Biochemist: The target is phenylethanolamine N-methyltransferase from Galeoidea: MDVGSSPLWDLRHLFQTDTEFVSFREKWQEKEKKLRDSIKQVLKCDVHQNNPLHPVELEPVDCLMTSLCLEAACKDKAAYCTAVRNVTSLLKPGGMLIMITVLNETFYTVDKHKFSCLKFDQAFLEKTLKEAGYEIEQLENFIIPKTINTISDCDAAIFLVARKKECFVLNQ

The starting binder is a nanobody: QVQLVESGGGLVQAGGSLRLSCAASGFTSMVLILAWYRQAPGKEREWVAAISLLYGETKYADSVKGRFTISRDNAKNTVYLQMNSLKPEDTAVYYCYVNSKGEYWGQGTQVTVSA

Computed backbone of the complex, before any changes:
Amino acid sequence: MDVGSSPLWDLRHLFQTDTEFVSFREKWQEKEKKLRDSIKQVLKCDVHQNNPLHPVELEPVDCLMTSLCLEAACKDKAAYCTAVRNVTSLLKPGGMLIMITVLNETFYTVDKHKFSCLKFDQAFLEKTLKEAGYEIEQLENFIIPKTINTISDCDAAIFLVARKKECFVLNQ
Amino acid sequence: QVQLVESGGGLVQAGGSLRLSCAASGFTSMVLILAWYRQAPGKEREWVAAISLLYGETKYADSVKGRFTISRDNAKNTVYLQMNSLKPEDTAVYYCYVNSKGEYWGQGTQVTVSA
């Protein structure tokens, strides 16, 4: 099972319902049920394609949410940077990215199956987002003690909110 | 203020069952892991069961697999440990644990399993 190919319905759902969500990140568990009830469409997504929803073309959205996807889908940092740019194309200029990811994780387990994951630190994450045209508005680091983390080898989880910079077309 | 309050402990005969509850309140950040630990007299506290909310997975210590079930009631902010087929070796103080921005522990509830 390839967790890096997350179900597309999460992305489409969040694109359609972003206006009230961002202020309630501490209630993630309660919000999951509300989001499932609001799903309008499920699409195949391949973050390695320029249009991740190919062949479907959607109008750019106000909010993109991703959770534990890109670090599982990418085998190296170059692929990660490309995947970030690809998914960013789905977002309007001035739009918002909400991301949950993990730091320094090399594997995670689903049931009894172990899957590889791209290892990176917070500095790389922040640099990649800034180079992709984001301003990070909020970032929270949640340390996960090794003694309790039985699913993966990550050091921490990251919750962040970032804003895609406005794009300007210059007639020069 | 974060508070974790355990209940449901007590004295039970071997082969019996108990259900522990942990009422959680005061969390203002993302909760990553919910767990139960236990500590027998004179021994180190040991992990029993956990829910990783980040990955949506549950895990159990080998000594309790098939007998214990960890669960959560989102509406009540309550974590449960259903303990079946109890053995004298399960006698311990059971602690609720939450990982969020930091580690949080309940004060514990005593479980005593008589032969």

Where do they meet?

Structural biologist: Mainly along the target's strand at F142, I143 and I144 and the following stretch through I148, I151 and S152, with L68 and A157 nearby. Numbering is sequential along each chain, not an antibody scheme. All structures and binding effects here are model predictions, so experiments might disagree.

Biochemist: In the binder's CDR1, I33 rests against target I148. What does I33L do?

Structural biologist: It ranks worse, so I33 stays. Leucine still meets I148, and the pose shifts, bringing binder L54 against target A157. These contacts don't explain the decline.

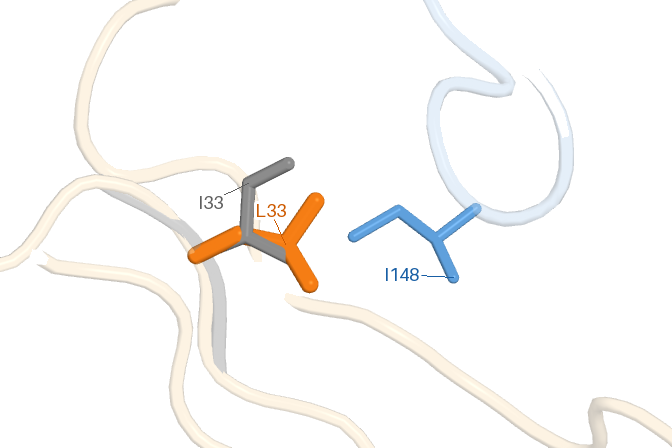
I33L beside target I148, with the old binder overlaid on the new pose; old side chains are gray, new ones orange and target residues blue. Dashes in these pictures mark polar contacts in a single prediction; the description keeps to bonds found in a majority of the models.

Biochemist: E57 in CDR2 touches target V110 and I151, close to D111. How about E57Q?

Structural biologist: That ranks better and becomes the baseline. In a shifted pose, glutamine keeps I151 and hydrogen-bonds to the target's T109 backbone. Binder L54 gains A157, while binder Y55 loses Y108. Removing a negative charge near the acidic D111 probably helps, as may the new bond.

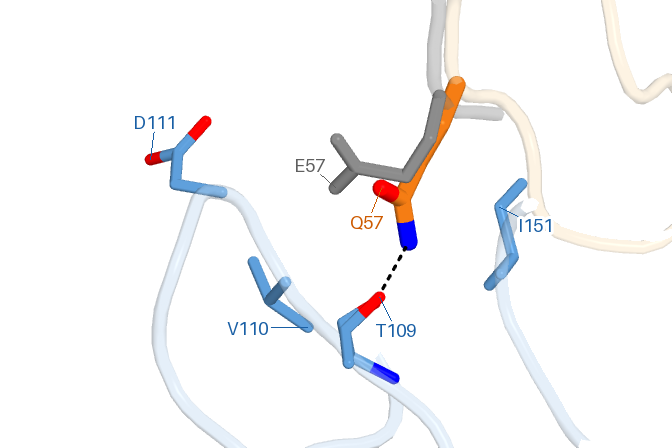
E57Q with target T109, V110, D111 and I151.

Biochemist: Binder Y55 lies against target L68, I151 and S152 and hydrogen-bonds to E105 and S152. What if it changes along with Q57, the partner of T109 and I151, in Y55V/Q57R?

Structural biologist: The variant ranks far worse, and no reliable pose emerges. Valine lacks tyrosine's reach and hydroxyl, and arginine adds bulk and charge, so either could be responsible.

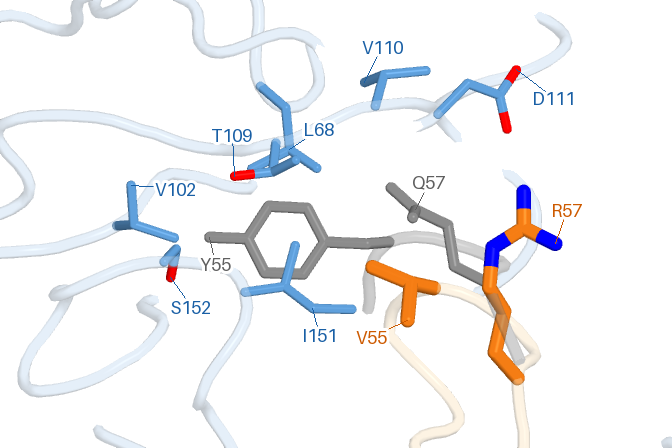
Y55V/Q57R with target L68, T109, D111, I151 and S152.

Biochemist: Binder L32 touches target F142 and I144, while L53 has no consistent partner. What about L32G/L53Y?

Structural biologist: The pair is predicted to be very damaging, leaving the binder's placement uncertain. Glycine might empty a hydrophobic contact and loosen CDR1, or tyrosine might crowd CDR2; the effects can't be separated.

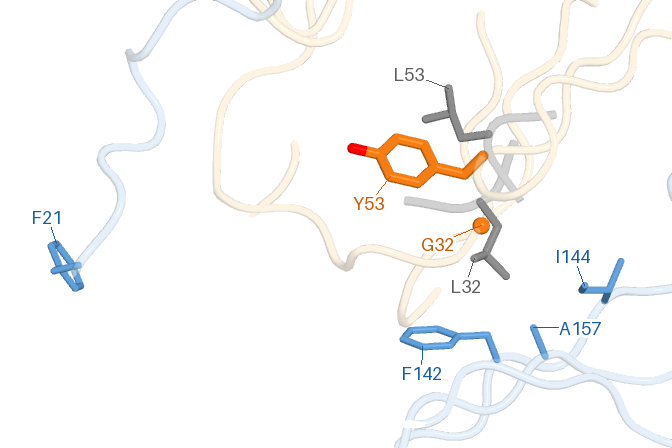
L32G/L53Y with target F21, F142, I144 and A157.

Biochemist: And Y55F, removing the binder hydroxyl from the tyrosine that bonds to target E105 and S152?

Structural biologist: It ranks worse. The pose moves and the ring still meets L68, I151 and S152, but the hydrogen bonds disappear. That suggests the hydroxyl adds something beyond the ring's packing.

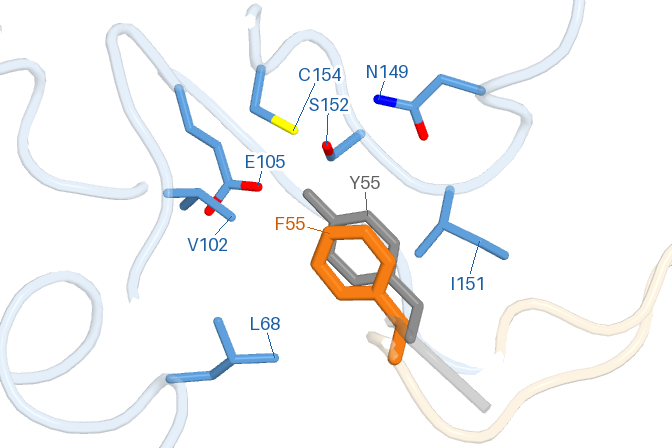
Y55F with target L68, E105, I151 and S152.

Biochemist: Next door, binder L54 contacts target L68 and A157. How does L54K fare?

Structural biologist: Far worse than the baseline, with no dependable pose. Burying a charge against those nonpolar side chains is probably costly.

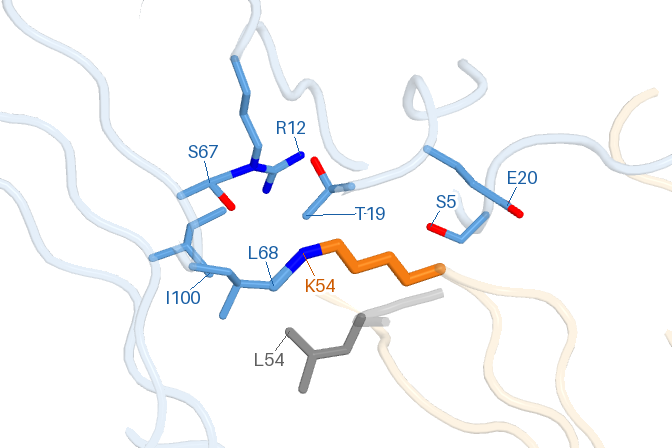
L54K with target residues including S67, L68 and I100.

Biochemist: Binder V31 makes no lasting contact, while K59 touches target I151 and bonds to the D111 backbone. What happens with V31P/K59Y?

Structural biologist: It ranks far worse, and the complex is too uncertain for reading contacts. Proline could distort CDR1, or tyrosine could forfeit lysine's hydrogen bond, but neither can be singled out.

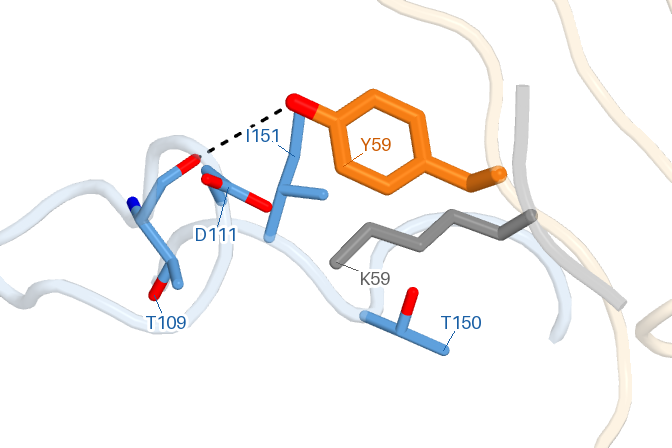
K59Y with target T109, D111, T150 and I151.

Biochemist: What about V31I alone, at that noncontacting position?

Structural biologist: It is predicted to be tolerated, ranking about level, so the baseline keeps valine. Despite a pose shift, isoleucine finds no stable partner either, which may be why the extra carbon matters little.

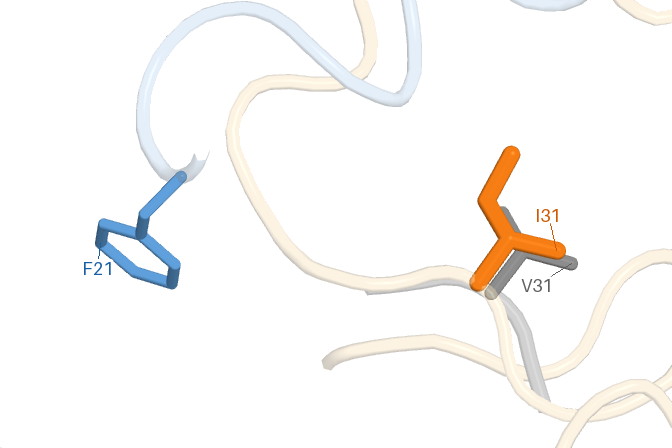
V31I with target F21.

Biochemist: S52 in CDR2 only grazes target I151. What does S52D do?

Structural biologist: This replacement is predicted to be advantageous and joins E57Q in the baseline. Aspartate sits more fully against I151. As the pose adjusts, binder L32 gains target A157 and L54 loses it, while binder Y55 gains Y108 but gives up its packing and bond with S152. Closer packing may help, though the cause is unclear amid so much rearrangement.

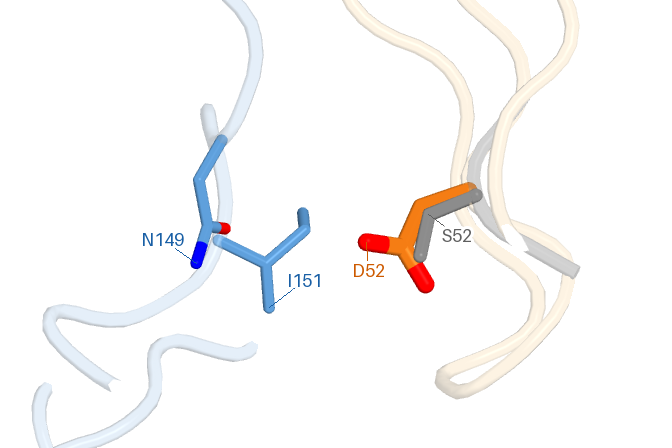
S52D with target N149 and I151.

Biochemist: In CDR3, N99 hydrogen-bonds to the target's I143 backbone. And N99M?

Structural biologist: The ranking is about unchanged, and N99 stays. Methionine trades the bond for nonpolar contact with I144 and I148. The shifted pose restores binder L54's contact with A157 and Y55's interactions with S152, but binder L32, Y37 and W47 lose A157, I148 and T150, respectively. Gains and losses plausibly cancel.

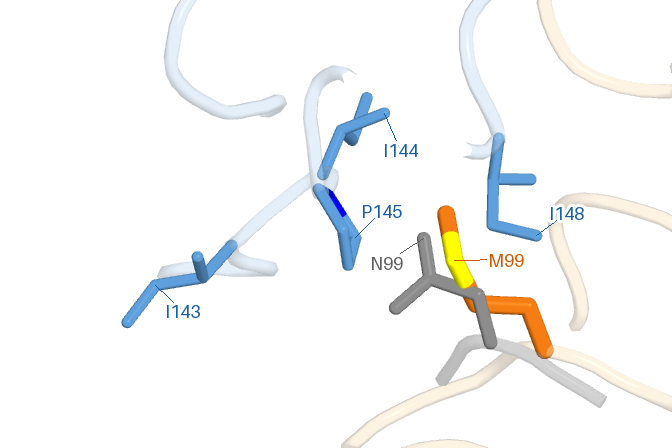
N99M with target I143, I144, P145 and I148.

Biochemist: Binder I33 leans on target I148, and D52 on I151. What comes of I33Y/D52S?

Structural biologist: It ranks better and is the new baseline. Tyrosine spans target I144, I148 and N149 and hydrogen-bonds to N149, while the restored serine just brushes I151. The pose shifts: binder L54 regains A157, Y55 recovers its packing and bond with S152 but leaves Y108, and K59 loses its D111 bond. Tyrosine's wider reach is a plausible explanation, though no variant tests it alone.

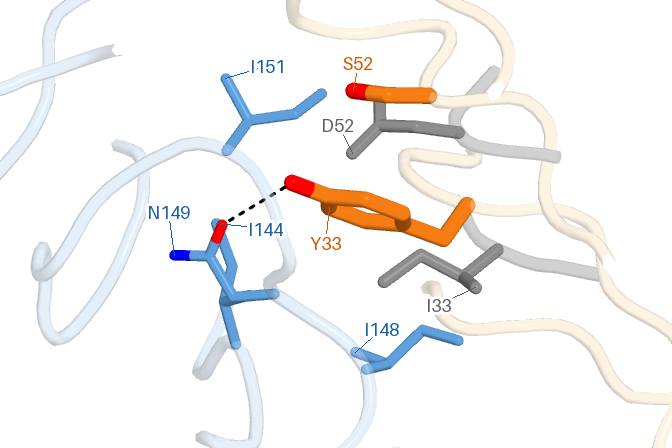
I33Y/D52S with target I144, I148, N149 and I151.

Biochemist: S100 in CDR3 makes glancing contact with target F142. How does S100T compare?

Structural biologist: It ranks worse. Threonine skims F142 and I143 in an altered pose, and those faint contacts offer no clear reason.

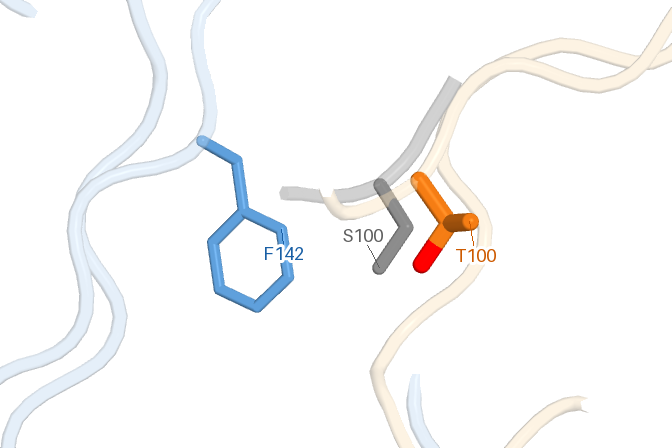
S100T with target F142.

Biochemist: Binder Y55 currently meets target L68, I151 and S152, bonding to E105 and S152. What about Y55S?

Structural biologist: That is predicted to be severely damaging, with no trustworthy pose. Serine has a hydroxyl but is probably too short to reach the same partners or fill the space. Together with Y55F, this suggests that both ring and hydroxyl matter.

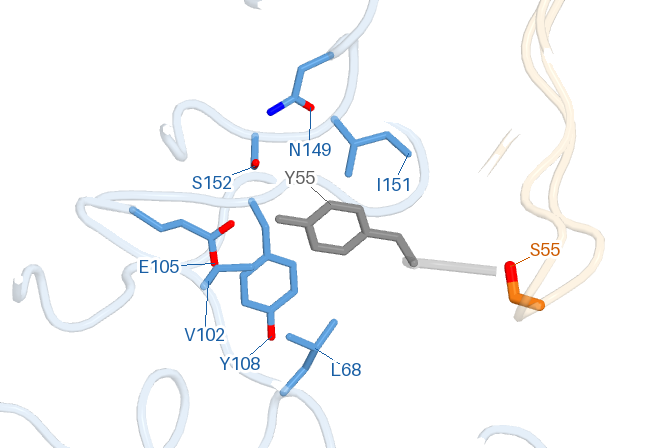
Y55S overlaid on the earlier pose, with target L68, E105, I151 and S152.

Biochemist: Binder L32 now sits among target F142, I144 and A157. What does L32K do?

Structural biologist: It ranks far worse, and the binder can't be placed reliably. This hydrophobic patch likely offers nothing to compensate for stripping water from a charged amine.

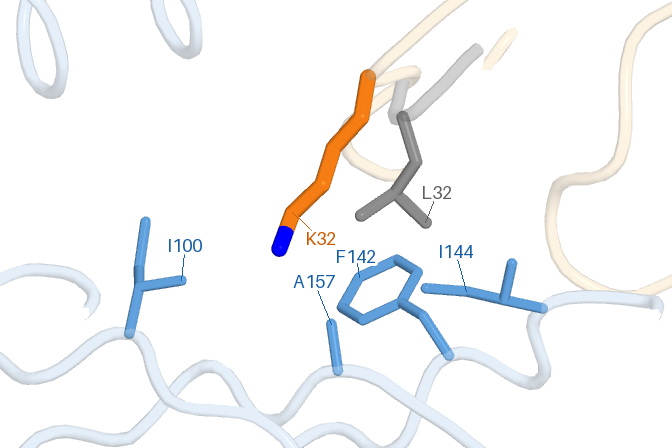
L32K overlaid on the earlier pose, with target I100, F142, I144 and A157.

Biochemist: And L54V, where the binder's leucine touches target L68 and A157?

Structural biologist: The predicted damage is large, and the pose is unresolved. Valine is nonpolar but shorter, and branches nearer the backbone. Taken with L54K, this suggests the site needs leucine's reach and shape as well as its hydrophobicity.

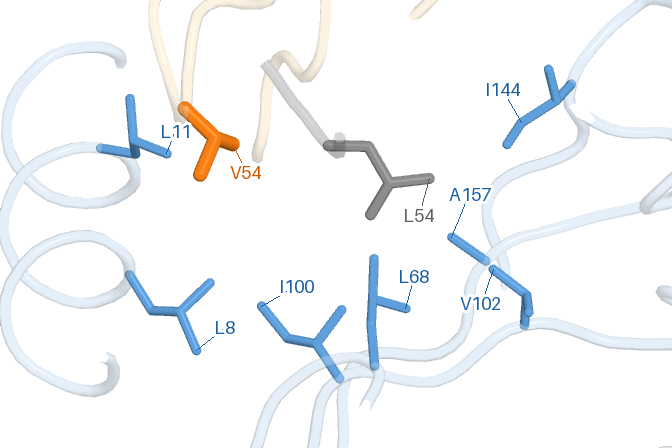
L54V overlaid on the earlier pose, with target L68, I100, V102 and A157.

Biochemist: Binder S29 rests on target F142, which S100 only brushes. How does S29H/S100T do?

Structural biologist: It ranks far worse. The pose shifts, with histidine still on F142 and threonine grazing F142 and I143. Since S100T alone is less damaging, the bulkier histidine may add a penalty, though the contacts don't show why.

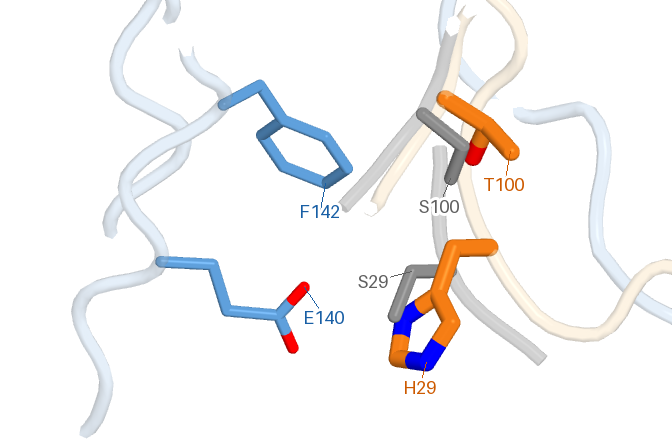
S29H/S100T with target E140 and F142.

Biochemist: Which design ranks best overall?

Structural biologist: The one carrying I33Y/E57Q, with position 52 back to serine. It ranks far better than the start, and its interface is predicted with confidence: QVQLVESGGGLVQAGGSLRLSCAASGFTSMVLYLAWYRQAPGKEREWVAAISLLYGQTKYADSVKGRFTISRDNAKNTVYLQMNSLKPEDTAVYYCYVNSKGEYWGQGTQVTVSA

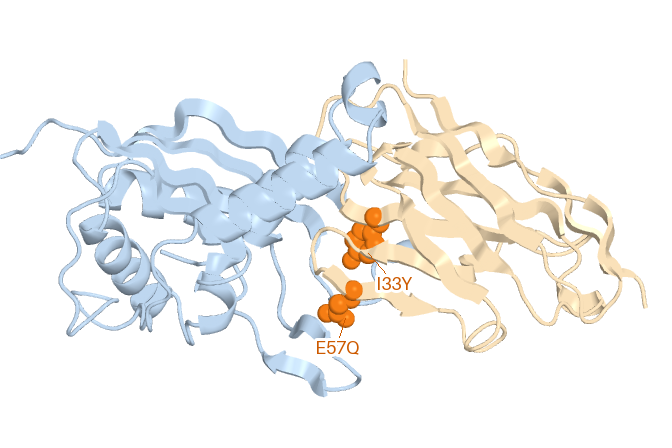
The final complex, with the target pale blue, the binder pale orange and side chains that differ from the start as orange spheres.

Biochemist: So what does this target want from a binder?

Structural biologist: The predictions favor hydrophobic packing edged with hydrogen bonds. That means leucine at binder position 32, against target F142, I144 and A157, and leucine at 54, against L68 and A157. Tyrosine suits 55, covering L68 and I151 while bonding to E105 and S152, and neutral glutamine is preferred over glutamate at 57, near D111. The best design also has tyrosine at 33, reaching I144, I148 and N149, and small serines at 29 and 100.

Isoleucine at binder position 31 and methionine at 99 appear tolerated, and aspartate at 52 is favored alongside I33 but untested with Y33. The predictions argue against lysine at 32 or 54, valine at 54, losing the ring or hydroxyl at 55, leucine at 33 and threonine at 100.